Target: Acetolactate synthase 2 small subunit (possibly one domain of it).

Target sequence: MKTKQYNFMIKAYYRLGVLERMLRVIRHRGGYIHQMQMAESGAETLELSLTLSTERPPELLQAQLNKLVDVITTEIAPK

Starting binder, a 79-residue minibinder: GKIITLPFNVTEIAEIELRKGDEIVMRAPAEEGEESEDALARFLTSVMDDPDIEPGEYELKITDEDGEETTTTLTISDN

Backbone model:
Amino acid sequence: MKTKQYNFMIKAYYRLGVLERMLRVIRHRGGYIHQMQMAESGAETLELSLTLSTERPPELLQAQLNKLVDVITTEIAPK
Amino acid sequence: GKIITLPFNVTEIAEIELRKGDEIVMRAPAEEGEESEDALARFLTSVMDDPDIEPGEYELKITDEDGEETTTTLTISDN
Repeated sequence: MKTKQYNFMIKAYYRLGVLERMLRVIRHRGGYIHQMQMAESGAETLELSLTLSTERPPELLQAQLNKLVDVITTEIAPK
Repeated sequence: GKIITLPFNVTEIAEIELRKGDEIVMRAPAEEGEESEDALARFLTSVMDDPDIEPGEYELKITDEDGEETTTTLTISDN
């Protein structure tokens, strides 16, 4: 069975616990992370680029991430 | 700011070390009851925030609850 991969690009305010919360949502919503890049920008923001796979529609994961208090945007691109 | 890039493959974590050659740059045990994703996220946040850690190629050594050690490459670059 072939699992589709996606590139997620998440911008968030860089506050205590934001990375943990994003990773927890991804795990609990059926996402599997293959690679991660995290970068801090000078405006107290964190940019997280993820290569992940999921058997569920990725828009459901995007919606859950966007509900997190410090998340600004979540963009999805096919791999 | 720092850009941290790594393959993401997390197992049950007891201790994490960031190493450069033979030198341990940073070491932290997982906290009692902590999920592995949370331990890794907390550790990577500490690496991101440490002003003394310079760009370069590092090794991330993870020791699991059974004492098994795995090592992966962690790249820190500057933007």

The structures and the effects on binding described here all came from a structure prediction model, and none has been confirmed by experiment.

## Candidate 1: L6->F

The mutation fell on the binder's first strand, which paired with a target strand. L6 made a backbone-to-backbone hydrogen bond with the target's M36, and its side chain had no notable contact.

Predicted binding of this binder to the target, given L6->F, stayed about level, so the starting design remained the parent. F6 kept the backbone bond and laid its ring against M36, but the binder's F8 lost its contact with the target's L23. The new contact may simply have offset the lost one.

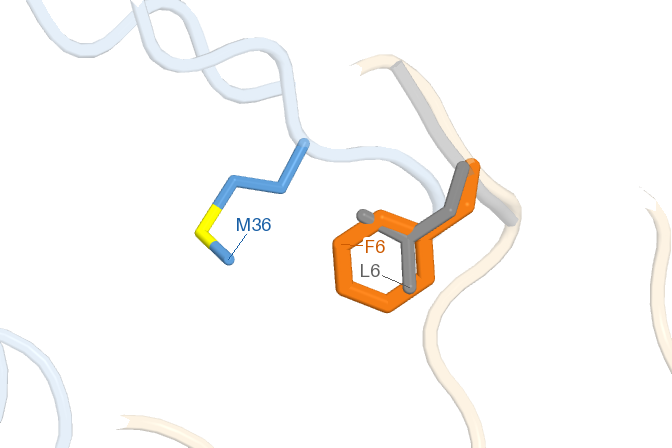
Close-up of L6->F, with the old side chain gray, the new one orange and the target's M36 blue. Only one of the repeated predictions is pictured each time, with dashes for its possible hydrogen bonds; the text goes by what most predictions agree on, which may be fewer bonds.

## Candidate 2: I4->V

I4, also on strand 1, paired with the target's M38 through the backbone and covered the same methionine with its side chain.

With I4->V evaluated, this binder was predicted to bind more weakly than the parent, which was kept. The model gave no reliable placement for the variant, so its contacts can't be read. Valine is slightly smaller than isoleucine, and probably covered M38 less well.

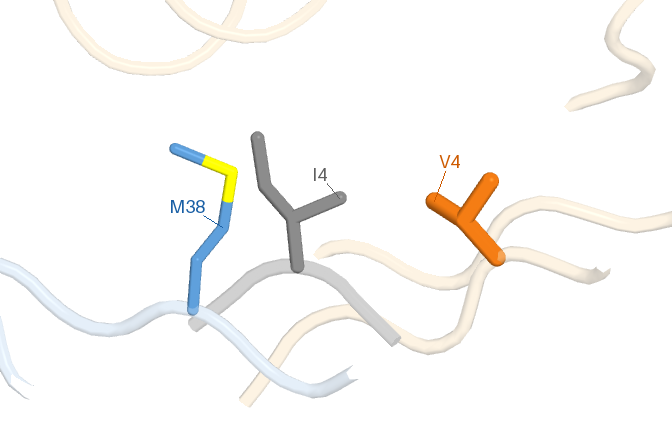
Close-up of I4->V, the variant laid onto the earlier design's pose, with the target's M38.

## Candidate 3: L6->D

Position 6 came up again, this time with a charged residue. The parent still had L6, bonded to the target's M36 through the backbone alone.

It seems from the prediction that the L6->D variant bound the target less strongly than the parent, which stayed in place. Again the model could not settle on a pose. A likely reason is that a negative charge is a poor neighbor for the nonpolar side chain of M36.

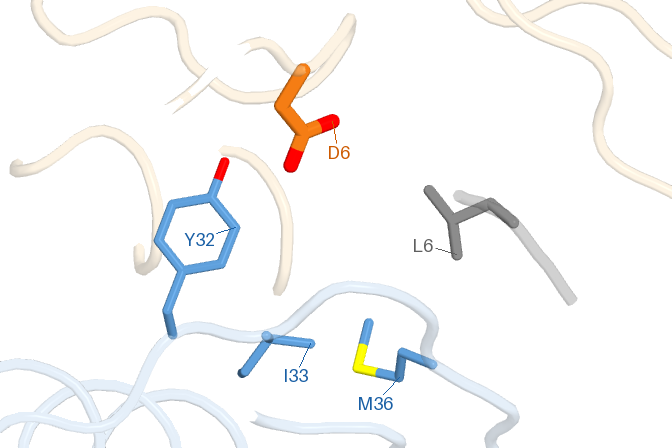
Close-up of L6->D, the variant laid onto the earlier design's pose, with the target's Y32, I33 and M36.

## Candidate 4: L44->F

L44 sat on the binder's first helix, with its side chain against the target's M38.

The binder with L44->F was expected to bind the target less avidly than the parent, so the mutation was dropped. The predicted pose was too uncertain to show what F44 touched. Phenylalanine is also nonpolar, so greasiness was not the issue; its bulk may have been.

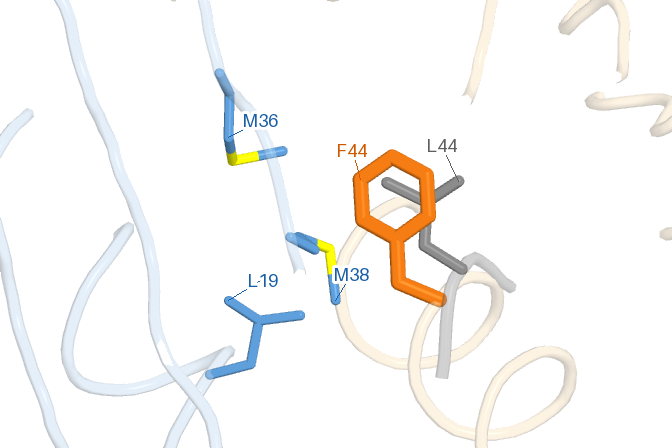
Close-up of L44->F, with the target's L19, M36 and M38.

## Candidate 5: L6->M

A third mutation at position 6 swapped leucine for methionine, a longer, unbranched nonpolar residue. L6 still contributed only its backbone bond to the target's M36.

Predicted binding of this binder to the target, given L6->M, rose, and the variant became the new parent. M6 kept the backbone bond and added side-chain contact with M36. F6 had gained that contact too, but at the cost of the one between the binder's F8 and the target's L23. M6 had no such loss, which may be why it did better.

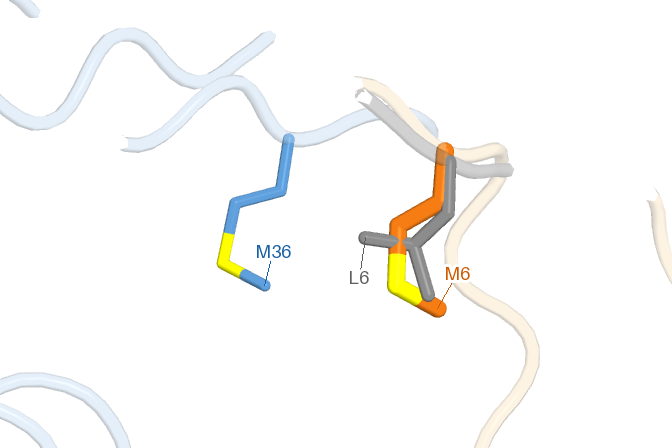
Close-up of L6->M, with the target's M36.

## Candidate 6: E37->I

E37, near the start of helix 1, formed a salt bridge with the target's R27 and also lay against R27 and L23.

With E37->I evaluated, this binder was predicted to bind more strongly than the parent, and it took over that role. I37 gave up the salt bridge and kept its contact with L23, while the neighboring D38 lost its contact with the target's E20. Nonpolar isoleucine probably suited L23 better than a charged side chain did, by enough to outweigh the lost salt bridge.

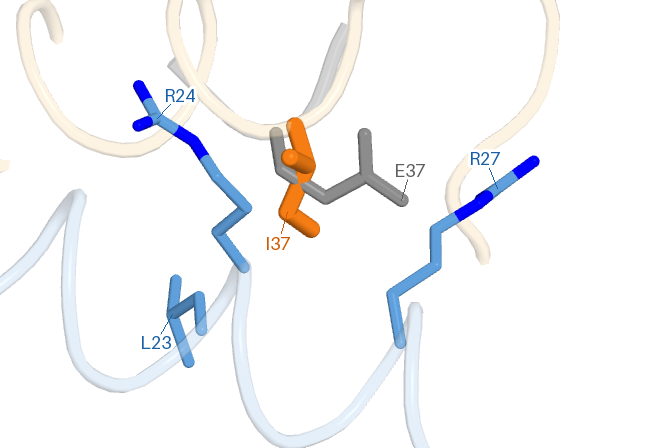
Close-up of E37->I, with the target's L23, R24 and R27.

## Candidate 7: A41->Y

A41, in the middle of helix 1, was a small residue set closely against the target's L19 and E20.

It seems from the prediction that the A41->Y variant bound the target far less strongly than the parent, which was kept. Y41 reached more of the target: Y14, V18, L19, M38 and L46. Elsewhere, however, K2 lost its backbone bond with E40, I4 its contact with M38, and D38 its salt bridge with R24, while the binder's E35 came close to E20, which carries the same charge. The large side chain probably forced the binder out of a better fit.

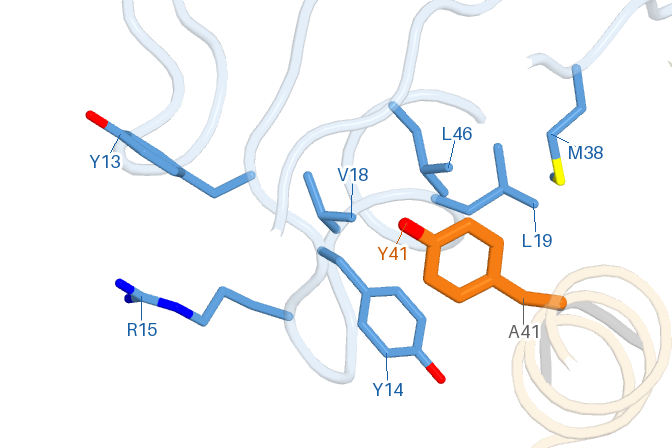
Close-up of A41->Y, the old binder laid onto the new pose, with the target's Y13, Y14, R15, V18, L19, M38 and L46.

## Candidate 8: F8->W and M48->I

This candidate carried two mutations. F8, in the loop after strand 1, filled a pocket formed by the target's L23, I33 and M36 and made a backbone bond with H34. M48, on helix 1, touched the target's Y14, M38 and A39.

The binder with F8->W and M48->I was expected to bind the target far less avidly than the parent, which stayed. No dependable pose came out, and the two effects can't be separated. Tryptophan may have been too large for the space F8 filled.

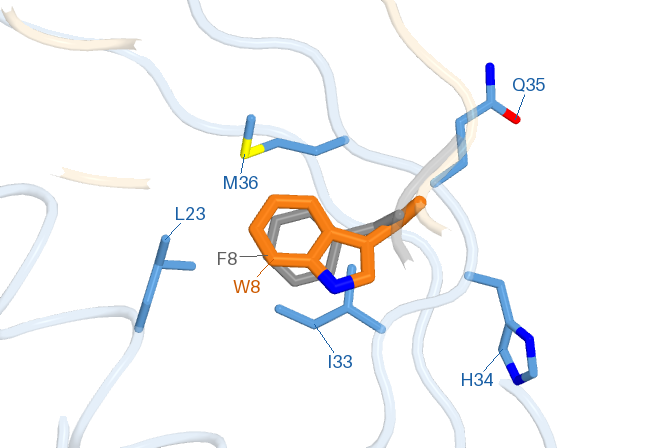
Close-up of F8->W, with the target's L23, I33, H34, Q35 and M36.

## Candidate 9: R42->Q

R42, on helix 1, came only just within reach of the target's E20.

Predicted binding of this binder to the target, given R42->Q, dropped, and the parent was unchanged. Q42 actually made closer contact, with a hydrogen bond to E20. The contacts therefore don't explain the result; losing a positive charge near the negative E20 might.

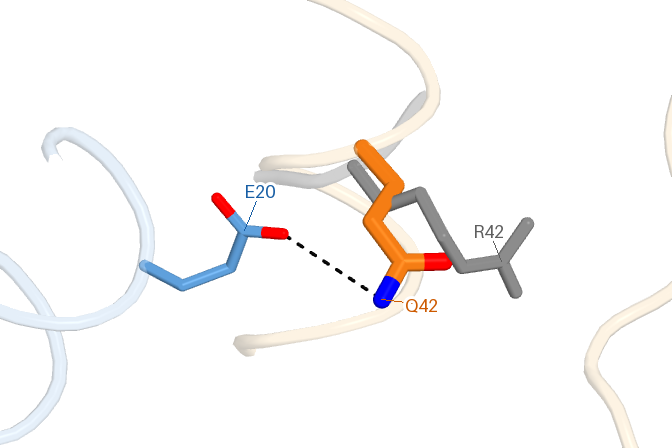
Close-up of R42->Q, with the target's E20.

## Candidate 10: T5->D and D38->V

Two mutations came together here. T5, on strand 1, hydrogen-bonded to the target's Q37. D38, on helix 1, formed a salt bridge with the target's R24.

With T5->D and D38->V evaluated, this binder was predicted to bind far more strongly than the parent, and it was carried forward. D5 hydrogen-bonded to Q35 and lay against Q37, while V38 rested on E20 and R24. The backbone of M6 gained a hydrogen bond to Q35, and E35 formed a salt bridge with R24, making up for the one lost at D38. These new polar contacts may account for the gain, but it can't be divided between the two mutations.

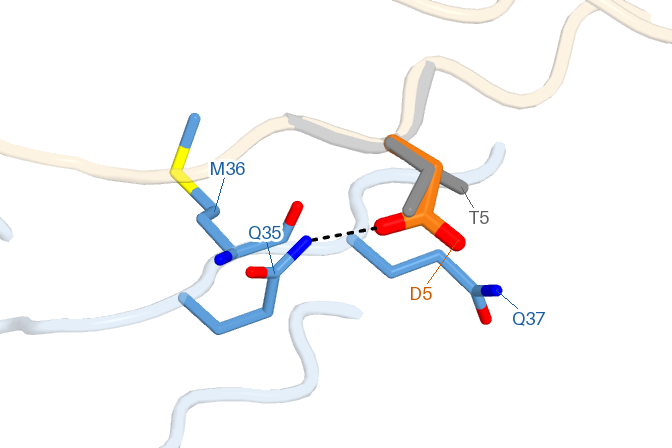
Close-up of T5->D, with the target's Q35, M36 and Q37.

## Candidate 11: M48->F, I62->Q and S77->T

Of these three mutations, only M48->F was at the interface, where M48 touched the target's Y14, M38 and A39. I62 and S77, on strands 4 and 5, had no steady contact with the target.

It seems from the prediction that the variant with all three bound the target more strongly than the parent, which it replaced. F48 kept the old contacts and added E40 and L46. In exchange, I37 lost its contact with R24 and T45 its contact with Y14. The wider reach of the aromatic ring may have helped, but this candidate alone can't show which mutation mattered.

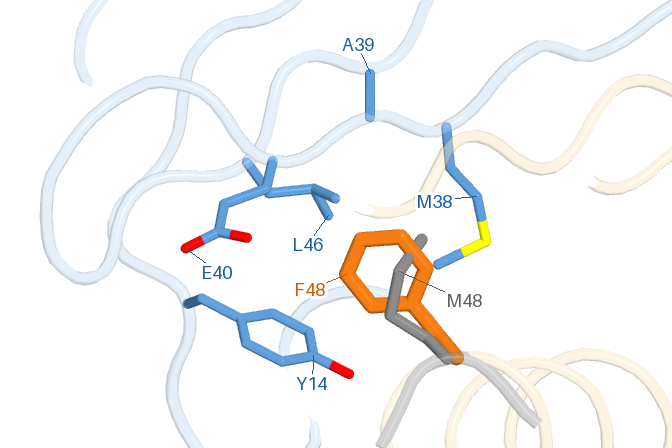
Close-up of M48->F, with the target's Y14, M38, A39, E40 and L46.

## Candidate 12: K2->E

K2, near the start of strand 1, made a backbone-to-backbone hydrogen bond with the target's E40.

The binder with K2->E was expected to bind the target less avidly than the parent, so K2 was retained. The backbone bond survived, and E35 gained a contact with R24. The likely problem was charge: the mutation put a negative side chain near the negative E40.

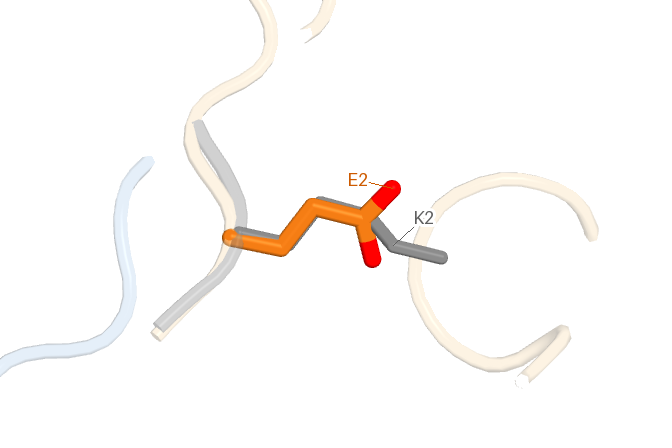
Close-up of K2->E, where no target residue is close enough to be drawn.

## Candidate 13: F8->N

F8 now lay against the target's L23, I33, H34 and M36, and still made its backbone bond with H34.

Predicted binding of this binder to the target, given F8->N, dropped sharply, and the parent stayed. N8 touched only Y32. The backbone bonds of K2 with E40 and I4 with M38 also disappeared, as did I3's contact with A39. Small, polar asparagine probably could not replace the nonpolar contacts of F8.

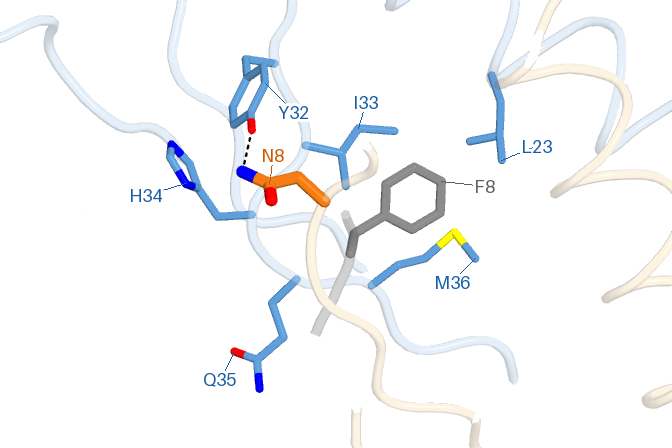
Close-up of F8->N, with the target's L23, Y32, I33, H34, Q35 and M36.

## Candidate 14: F48->M

This mutation returned position 48 to methionine and left Q62 and T77 in place. F48 touched the target's Y14, M38, A39, E40 and L46.

With F48->M evaluated, this binder was predicted to bind about as strongly as the parent, which was kept. M48 lost E40 and L46, while T45 regained Y14. Both side chains are nonpolar and covered the same core of Y14, M38 and A39, which may be what counts here.

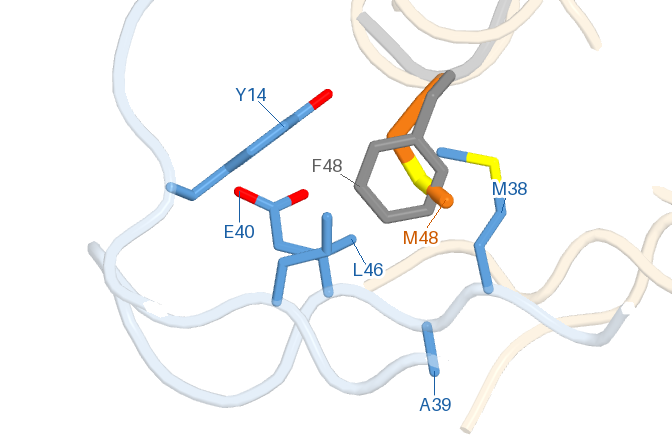
Close-up of F48->M, with the target's Y14, M38, A39, E40 and L46.

## Candidate 15: F8->I

F8 was changed once more, to a residue that is nonpolar but not aromatic. The parent's F8 still touched the target's L23, I33, H34 and M36 and bonded to H34 through the backbone.

It seems from the prediction that the F8->I variant bound the target about as strongly as the parent, which did not change. I8 kept I33, M36 and the backbone bond, but lost its contact with L23, and M6 lost its contact with M36. Staying nonpolar was probably enough to hold the site.

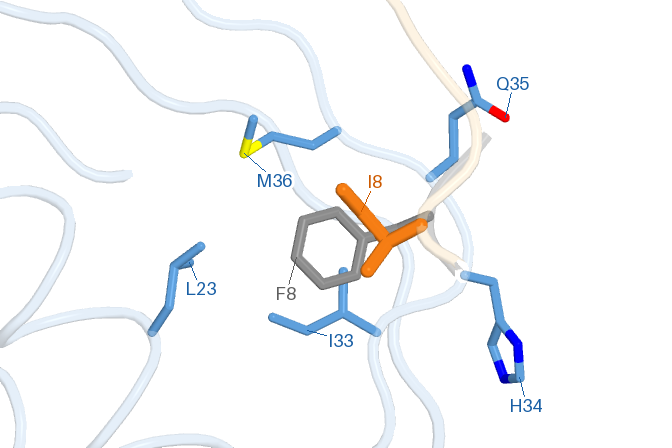
Close-up of F8->I, with the target's L23, I33, H34, Q35 and M36.

## Candidate 16: E15->V and F48->M

F48->M appeared again, now with E15->V. E15, on strand 2, had no steady contact with the target, and F48 had the same contacts as before.

The binder with E15->V and F48->M was expected to bind the target about as avidly as the parent, which was retained. V15 also stayed clear of the target, and position 48 changed just as it had with F48->M alone. Nothing suggested that E15->V added anything.

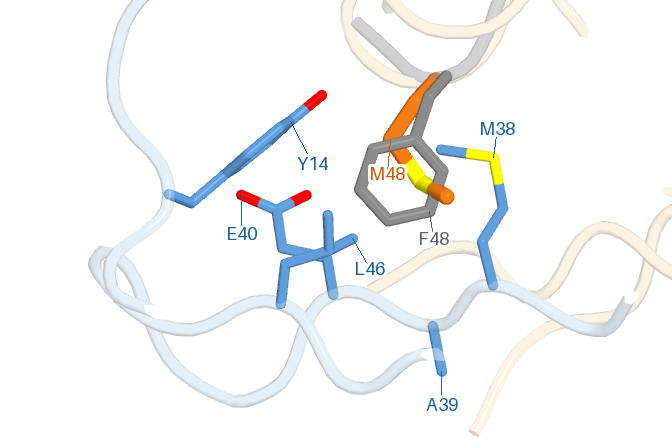
Close-up of F48->M, with the target's Y14, M38, A39, E40 and L46.

## Overall best

The best design was candidate 11, which carried L6->M, E37->I, T5->D, D38->V, M48->F, I62->Q and S77->T. It was predicted to bind far more strongly than the starting design.

Final binder sequence: GKIIDMPFNVTEIAEIELRKGDEIVMRAPAEEGEESIVALARFLTSVFDDPDIEPGEYELKQTDEDGEETTTTLTITDN

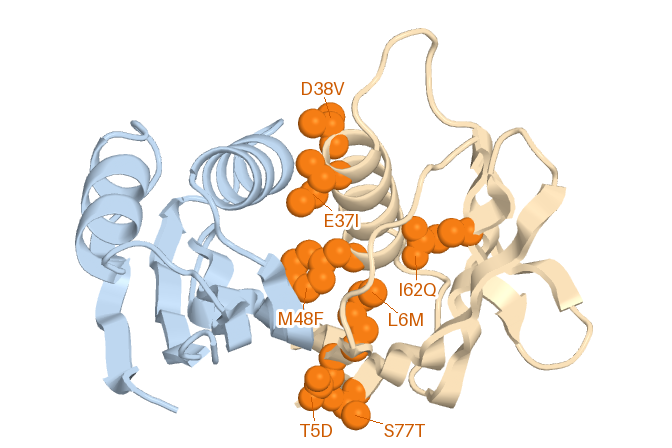
The whole final complex, with the target pale blue, the binder pale orange and the side chains that differ from the start shown as orange spheres.

## What this target wants from a binder

The predictions favored a strand that pairs with the target's own strand from H34 to E40, backed by a helix over L19, E20, L23 and R24. On the binder's strand, position 4 favored isoleucine over valine against M38. Position 6 favored methionine against M36; phenylalanine brought no gain, and aspartate did harm. Position 8 needed a nonpolar side chain near I33 and M36: phenylalanine and isoleucine served about equally, while asparagine did badly.

On the helix, position 37 favored isoleucine over L23, and position 44 favored leucine over phenylalanine. Position 41 favored a small residue, since tyrosine there cost contacts elsewhere. Position 48 accepted phenylalanine or methionine against Y14, M38 and A39.

Charge mattered at the edges. The predictions favored keeping K2 near E40 and R42 near E20, and adding no negative charge beside E40. E35 paired with the positive R24 in the final design, though it was never varied. Aspartate at position 5 and valine at position 38 looked favorable together, but their separate shares are unknown, as are those of glutamine 62 and threonine 77, which lay away from the target.